# A minibinder against a cyanobacterial helix-turn-helix protein

The target, a helix-turn-helix domain protein from Cyanophyceae: MSRKLTPARKVAPGKILNRELEARDWTKNDLAERMGYSVEIIEAILKGDQEITTEIANDLGKSLETSADVWINLENNYRSELDNQARTVKINNM

The starting design, a 93-residue minibinder: DDEDDEEEREEFIEEFLDSAYKIIRIFNKLFKKLEKEGVSDKVLKKFKKAWKAFRKLTEEVIEIWLYPDDNAEEAYELAAKAVEIIEAIKKAA

Backbone model:
């Protein structure tokens, strides 16, 4: 069985979002203000604790001038990776 | 060999992202400077077009990388083109 879990860690949506902020010299507060979100929601997105919904993906795309699809695809891959890891842990704990 | 291929792919995407986002930072700073200096709309439009093309290329590499089993050949071809563009931008700077 192949170990194919590592790529998602390099392109997790929070990691990519952090690179976007660094490239603009934006703080979390700057993004929150631009999106009309609380800073706590932005922090949760960066940590991977907040699901990136279609609405959030659209708002990210507007604020960062990206497609919304890139955020949706990053999120789907990330959540699929977490589901695989959770299943592996359950099997090992039997 | 599967582990070596996976490690090589991880190193590639990390190096690509590092290089791409350094260039994106340069574009962001230069764009702000050009706006302040009041350069012509023609120059600004050309700059924006190049910037959007590079941003789209970055997104395409990321998205193809998410599905590498189905797109390995295309991912390598796109990555080679992205590196070529990155090198051209570095030379111009």
């Amino acid at each position: 069985m192949s170990r194919k879990l590592t790529p998602a860690r390099k392109v997790a949506p929070g990691k990519i979002l952090n690179r976007e902020l660094e490239a603009r010299d934006w703080t979390k507060n700057d993004l929150a203000e631009r999106m009309g979100y609380s800073v706590e929601i932005i922090e949760a997105i960066l940590k991977g604790d907040q699901e990136i919904t279609t609405e959030i993906a659209n708002d990210l795309g507007k604020s960062l001038e990206t497609s919304a699809d890139v955020w949706i695809n990053l999120e789907n891959n990330y959540r699929s990776e977490l589901d695989n890891q959770a299943r592996t842990v359950k099997i090992n704990n039997m | 060999d599967d582990e070596d291929d996976e490690e090589e792919r991880e190193e590639f995407i990390e190096e690509f992202l590092d290089s791409a986002y350094k260039i994106i930072r340069i574009f962001n700073k230069l764009f702000k400077k050009l706006e302040k200096e009041g350069v012509s709309d023609k120059v600004l439009k050309k700059f924006k077009k190049a910037w959007k093309a590079f941003r789209k290329l970055t997104e395409e590499v990321i998205e193809i990388w998410l599905y590498p089993d189905d797109n390995a050949e295309e991912a390598y071809e796109l990555a080679a083109k992205a590196v070529e563009i990155i090198e051209a931008i570095k030379k111009a700077a």

The site spans two stretches of the target. The binder's helix 1 lies along target residues I16 to D25, a mixture of charged and nonpolar side chains. Its helix 2 meets target residues L64 to N77 and also reaches target E20. All structures and effects on binding described here are computed, and none is measured.

## Helix 1 and the surface around target R19

Trial 1 makes R9L in helix 1, where the arginine has no lasting contact with the target. Swap in R9L and the design ends up a weaker binder in the prediction. The leucine finds no partner either, and binder W51 loses touch with target E65. The local contacts do not explain the decline.

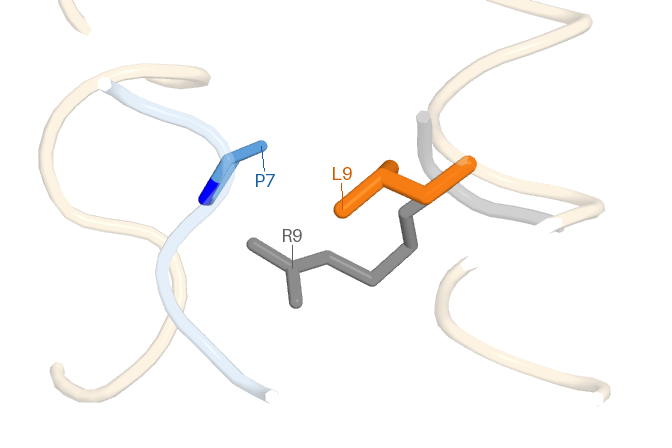
R9L near target P7, with the old side chain in gray, the new one in orange and target residues in blue. Only one of the repeated predictions is pictured each time, with dashes for its possible hydrogen bonds; the text counts only contacts that most of the models share.

Trial 2 combines E14R and K29H in helix 1. The glutamate grazes target K10 and R19, and the lysine grazes target D25. Predicted binding after the pair is worse than that of the running best. The new arginine only brushes target R19, the histidine makes no stable contact, and binder L17 and R55 each lose one. A positive charge near target K10 and R19 may be unfavorable, though the two substitutions cannot be separated.

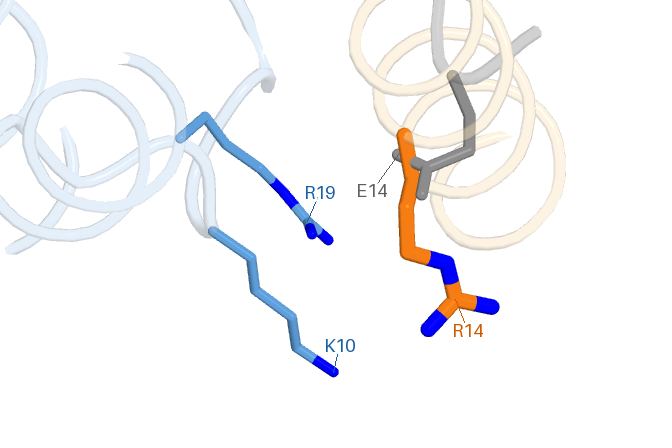
E14R with target K10 and R19.

Trial 3 pairs L17Q in helix 1 with R55G in helix 2. The leucine rests against target I16 and R19. The arginine forms a salt bridge with target E20 and a hydrogen bond to the backbone of target L64, close to the like charge of target R24. This variant should bind far less tightly than the running best. It cannot be placed reliably on the target, plausibly because a nonpolar contact and an ion pair are removed together.

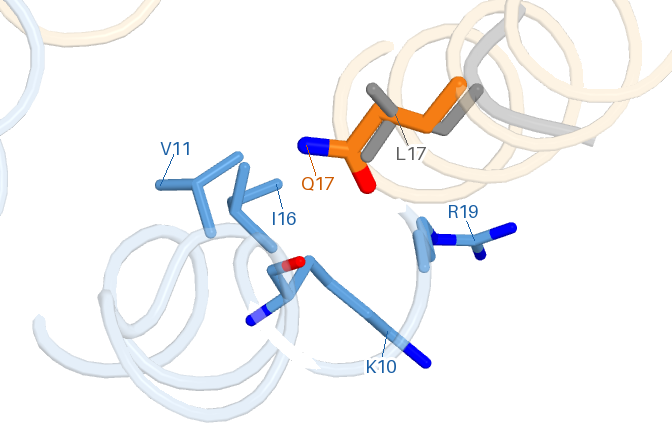
L17Q, laid onto the earlier design's pose, with target K10, V11, I16 and R19.

## Helix 2 opposite target V11 and E20

Trial 4 makes W65Y in helix 2, replacing a tryptophan with no consistent target contact. Given W65Y, the model expects improved binding, and the variant becomes the running best. The tyrosine settles against target V11, although binder W51 leaves target E65. The smaller ring probably fits beside the valine in a way the bulky indole does not.

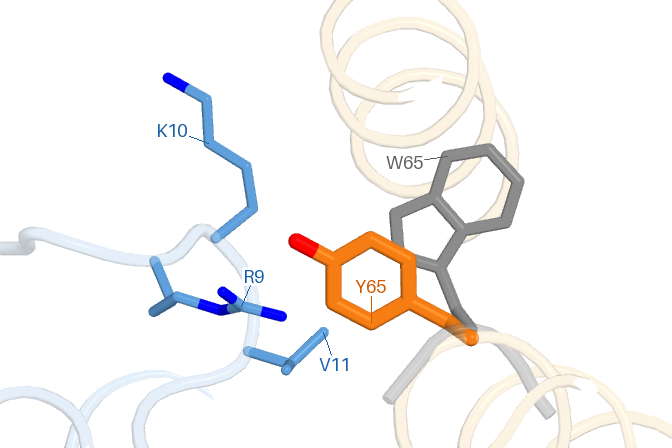
W65Y with target R9, K10 and V11.

Trial 5 combines D18K in helix 1 with R55I in helix 2. The old residues form salt bridges with target R19 and E20, respectively. Against the target, this variant is predicted to perform far worse than the running best. No dependable binding arrangement emerges. The likely cause is that neither ion pair can form and a lysine now faces an arginine, but each substitution's share is unknown.

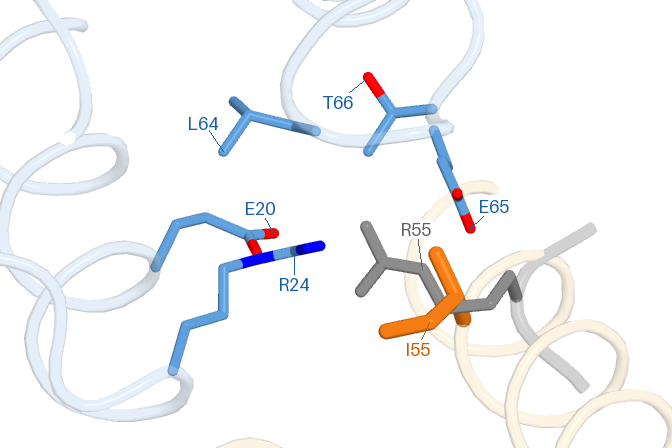
R55I with target E20, R24, L64, E65 and T66.

Trial 6 makes Y65E, exchanging the ring that lies against target V11. With Y65E, the modelled binder holds the target much less firmly. The glutamate only skims target A8 and V11, and a new contact between binder I24 and target A23 does not compensate. A carboxylate is presumably poor cover for a nonpolar valine.

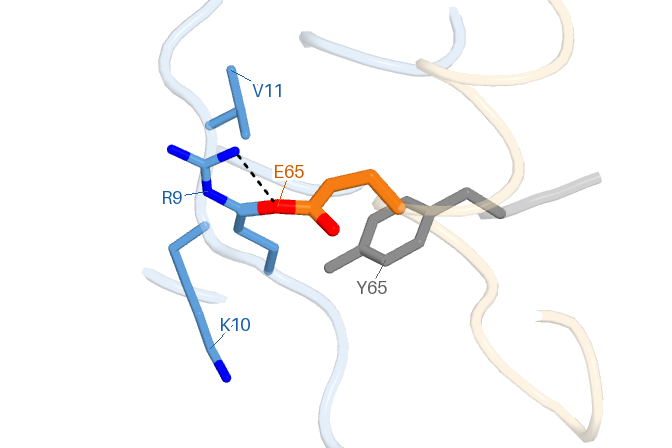
Y65E with target R9, K10 and V11.

Trial 7 makes R55Q and L78F in helix 2. The arginine pairs with target E20, while the leucine has no regular target partner. Swap in both and the predicted result is a weaker binder. The glutamine just brushes target R24 and L64 to T66, and the phenylalanine stays unengaged. The binder shifts, gaining salt bridges to target K4 and R9 but losing contacts with target N73. A neutral amide cannot replace the salt bridge to target E20, which may matter, though L78F could contribute too.

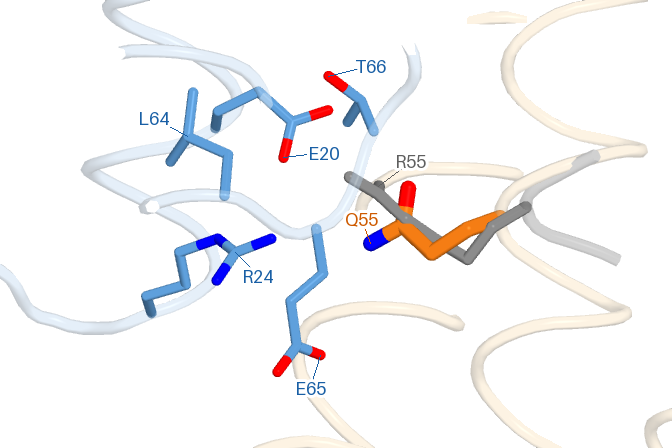
R55Q with target E20, R24, L64, E65 and T66.

## The contacts at target R19, N73 and V11

Trial 8 combines L17F and D18N in helix 1. The leucine lies against target I16 and R19, and the aspartate pairs with the same arginine. Computed binding after these substitutions is worse than that of the running best. The phenylalanine keeps both partners, while the asparagine offers target R19 only a hydrogen bond. The binder moves, picking up salt bridges to target R9 and losing bonds to target L64 and N73. Either the extra bulk or the missing charge could be responsible.

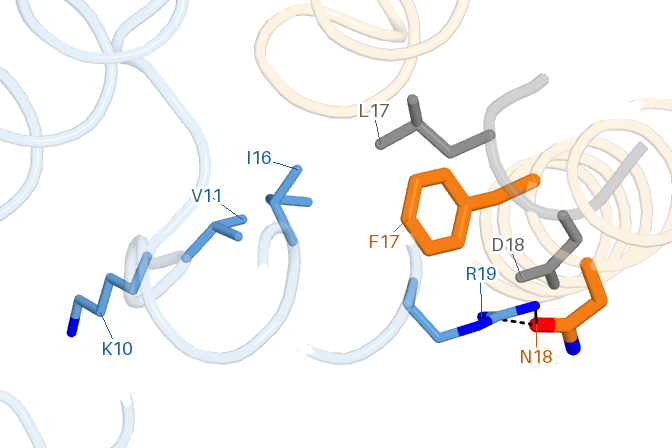
L17F and D18N with target K10, V11, I16 and R19.

Trial 9 makes E63V in helix 2, where the glutamate of the running best touches and hydrogen-bonds to target N73. The E63V variant should bind about as well as the running best, which stays in place. The valine hardly reaches target N73, suggesting that this hydrogen bond adds little, as is common when water can take its place.

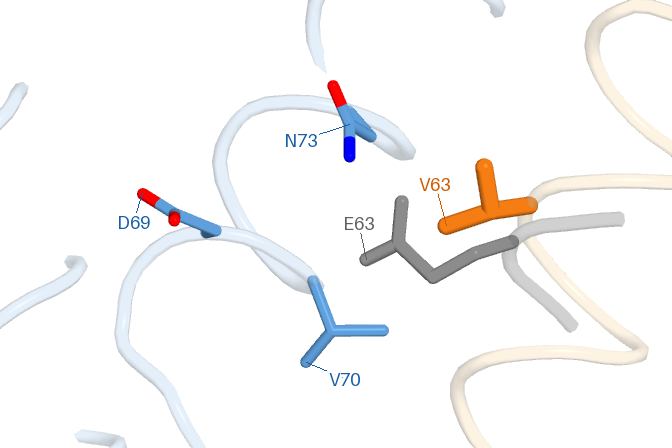
E63V with target D69, V70 and N73.

Trial 10 makes Y65V, putting a small branched side chain in place of the ring beside target V11. Given Y65V, the model expects diminished binding. The valine keeps no target contact, and binder R55 and E63 each lose one. Nonpolar character alone seems insufficient here, since the side chain must also reach its partner.

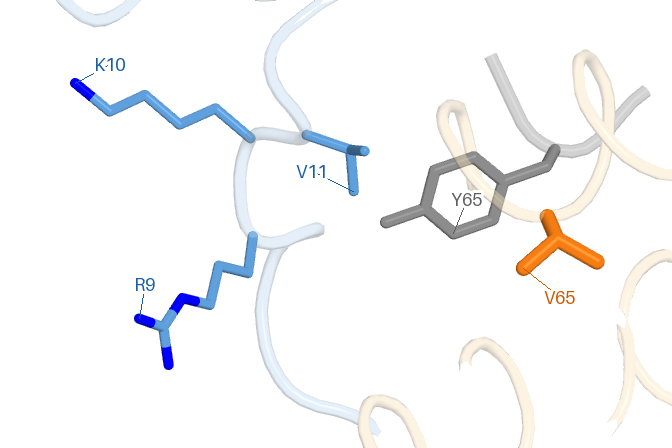
Y65V with target R9, K10 and V11.

Trial 11 makes E10L in helix 1, at a glutamate that only grazes target K10. Against the target, the E10L variant is predicted to perform far worse than the running best. The leucine brushes target A8, and binder L17 comes away from target I16 and R19. The old contact looks too slight to explain this, but a negative charge may help position the helix near the target's basic R9 and K10.

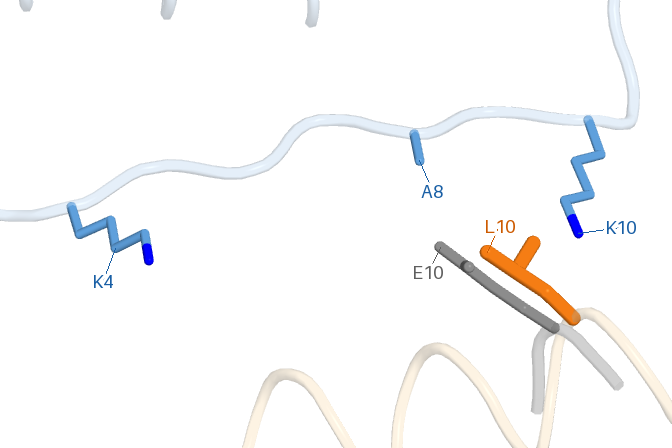
E10L with target K4, A8 and K10.

Trial 12 makes E63D, shortening the acid that bonds to target N73. With E63D, the modelled binder holds the target about as firmly, and the substitution is not kept. The aspartate retains the hydrogen bond, and binder I62 gains contact with target V70. Together with E63V, this suggests a tolerant position.

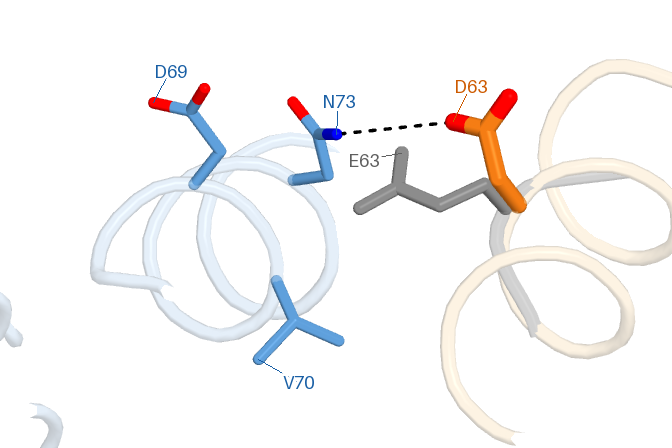
E63D with target D69, V70 and N73.

Trial 13 pairs L17Q with Y65F, altering the residues that cover target I16 and R19 and target V11, respectively. Swap in both and the design ends up a far weaker binder in the prediction. Its placement on the target becomes uncertain. L17Q is shared with trial 3, which casts suspicion on a polar residue there, but it is never tested alone and the lost tyrosine hydroxyl may also count.

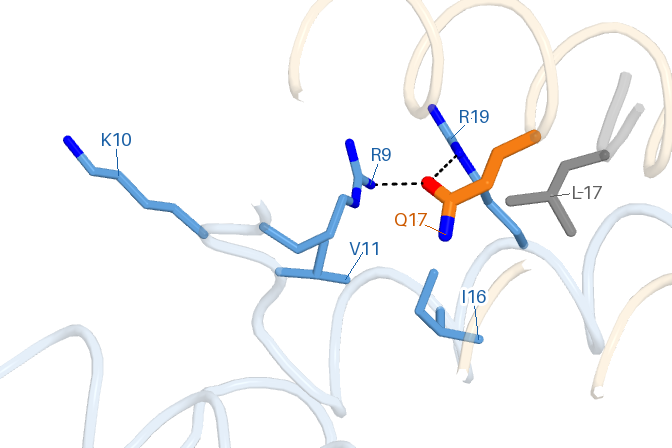
L17Q with target R9, K10, V11, I16 and R19.

## The rim of the interface, from target R9 to D25

Trial 14 combines D2E at the start of helix 1 with P68I in helix 2. Neither old residue has a persistent target contact. Predicted binding after the pair is better than that of the running best, and both are carried forward. The new residues make no lasting contact either. Elsewhere, binder E10 gains a salt bridge with target R9, binder E63 meets target V70, and binder E6 nears the like charge of target E81. Binder I62 and Y67 lose their contacts with target L74 and N73. Replacing proline may let the helix 2 backbone adjust, but neither substitution can be credited alone.

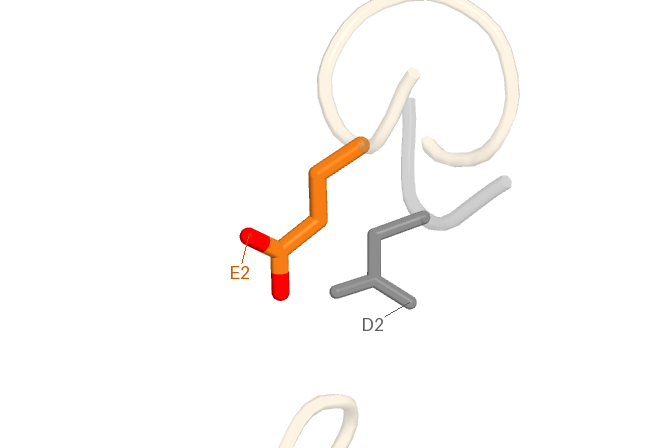
D2E, with no target residue close enough to be drawn.

Trial 15 makes I24K and R25K in helix 1. The isoleucine skims target A23. The arginine lies against that alanine, hydrogen-bonds to the backbone of target E22 and forms a salt bridge with target D25. This variant should bind far less tightly than the running best. No trustworthy complex is obtained. Lysine keeps the charge at position 25 but may be unable to bridge several partners as arginine does, and a new charge at position 24 could be equally disruptive.

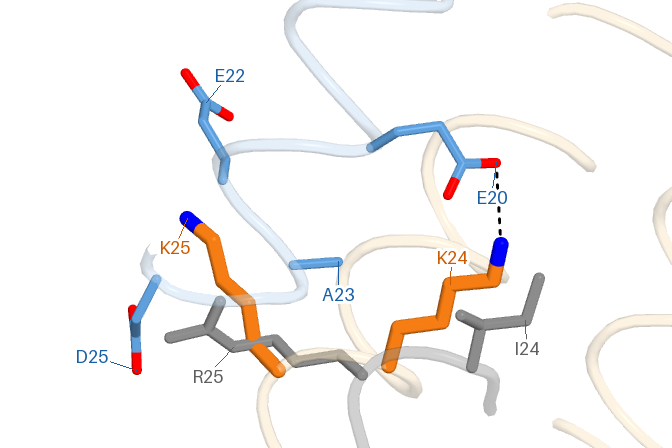
R25K and I24K with target E20, E22, A23 and D25.

Trial 16 combines N28I in helix 1 with D70P in helix 2. The old residues hydrogen-bond to the backbone of target A23 and to target N77, respectively. Given these substitutions, the model expects diminished binding. The isoleucine leans on target A23 and R24, and the proline grazes target R9. The binder slides, gaining bonds to target K15 while binder I13 leaves target V11. The two lost hydrogen bonds, or strain from proline in a helix, could account for the decline.

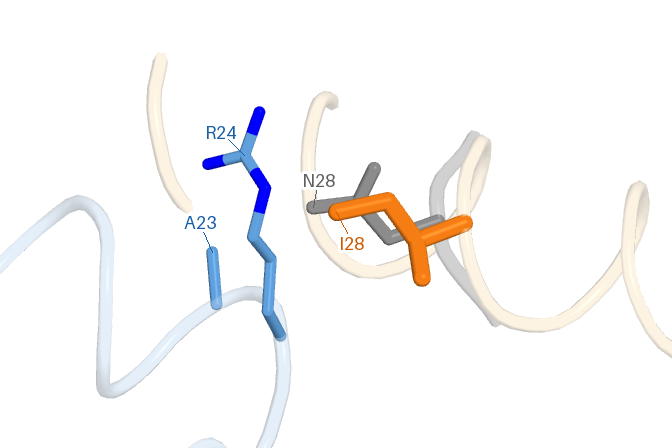
N28I with target A23 and R24.

Trial 17 makes E6D and E10A in helix 1. The first glutamate sits near target E81, and the second pairs with target R9. Against the target, this variant is predicted to perform far worse than the running best. In a shifted pose, the aspartate brushes target L5 and P7 and the alanine rests on target P7, while binder I13 and E14 lose target V11 and K10. As with E10L, removing the acid at position 10 is a plausible cause, although E6D may add to it.

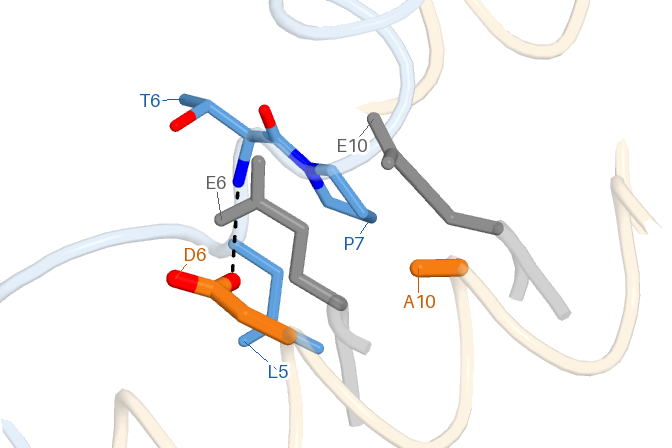
E10A and E6D, with the old binder laid onto the new pose, beside target L5, T6 and P7.

Trial 18 makes I13L in helix 1, where the isoleucine sits against target V11. With I13L, the modelled binder holds the target much less firmly. The leucine still meets the valine, and binder I62 regains target L74. However, binder Y65 and D69 lose their bonds to target R9, and the latter also loses target N77. The different branching may displace this neighboring polar network.

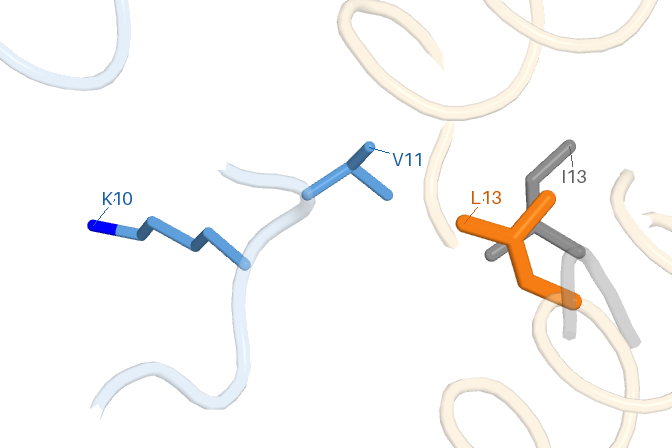
I13L with target K10 and V11.

## The assembled interface

The best design overall comes from trial 14 and carries D2E, W65Y and P68I: DEEDDEEEREEFIEEFLDSAYKIIRIFNKLFKKLEKEGVSDKVLKKFKKAWKAFRKLTEEVIEIYLYIDDNAEEAYELAAKAVEIIEAIKKAA

Its predicted binding is far better than that of the starting design, and its interface is modelled with confidence.

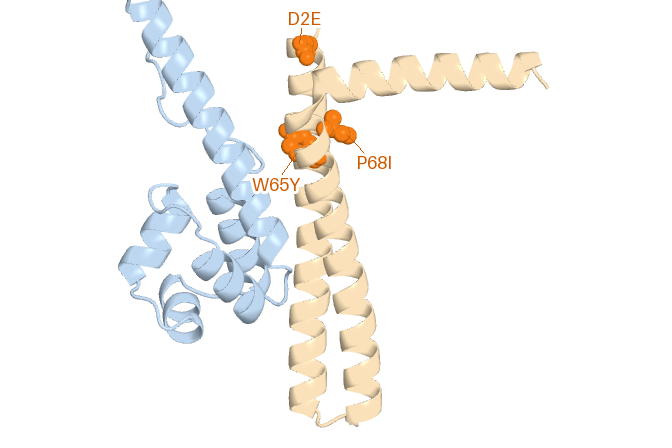
The whole final complex, with the target in pale blue, the binder in pale orange and side chains that differ from the start as orange spheres.

The predictions favor close nonpolar cover for target V11, supplied by binder I13, Y65 and L66. Tyrosine at 65, which also hydrogen-bonds to target R9 in this design, is preferred to tryptophan, valine or glutamate, and isoleucine at 13 is preferred to leucine. The basic target residues R9, K10 and R19 are met by binder acids E10, E14, D18 and D69, with the clearest evidence for E10.

Paired substitutions suggest, less firmly, keeping binder L17 against target I16, binder R25 and R55 opposite target D25 and E20, and hydrogen-bonding side chains at binder positions 28 and 70. Binder E59 and L66 grip the target between T66 and N77 but are untested, whereas position 63 accepts valine or aspartate. The changes the predictions discourage are those that remove or reverse a complementary charge, put a polar group on a nonpolar contact, or alter the fit around target V11.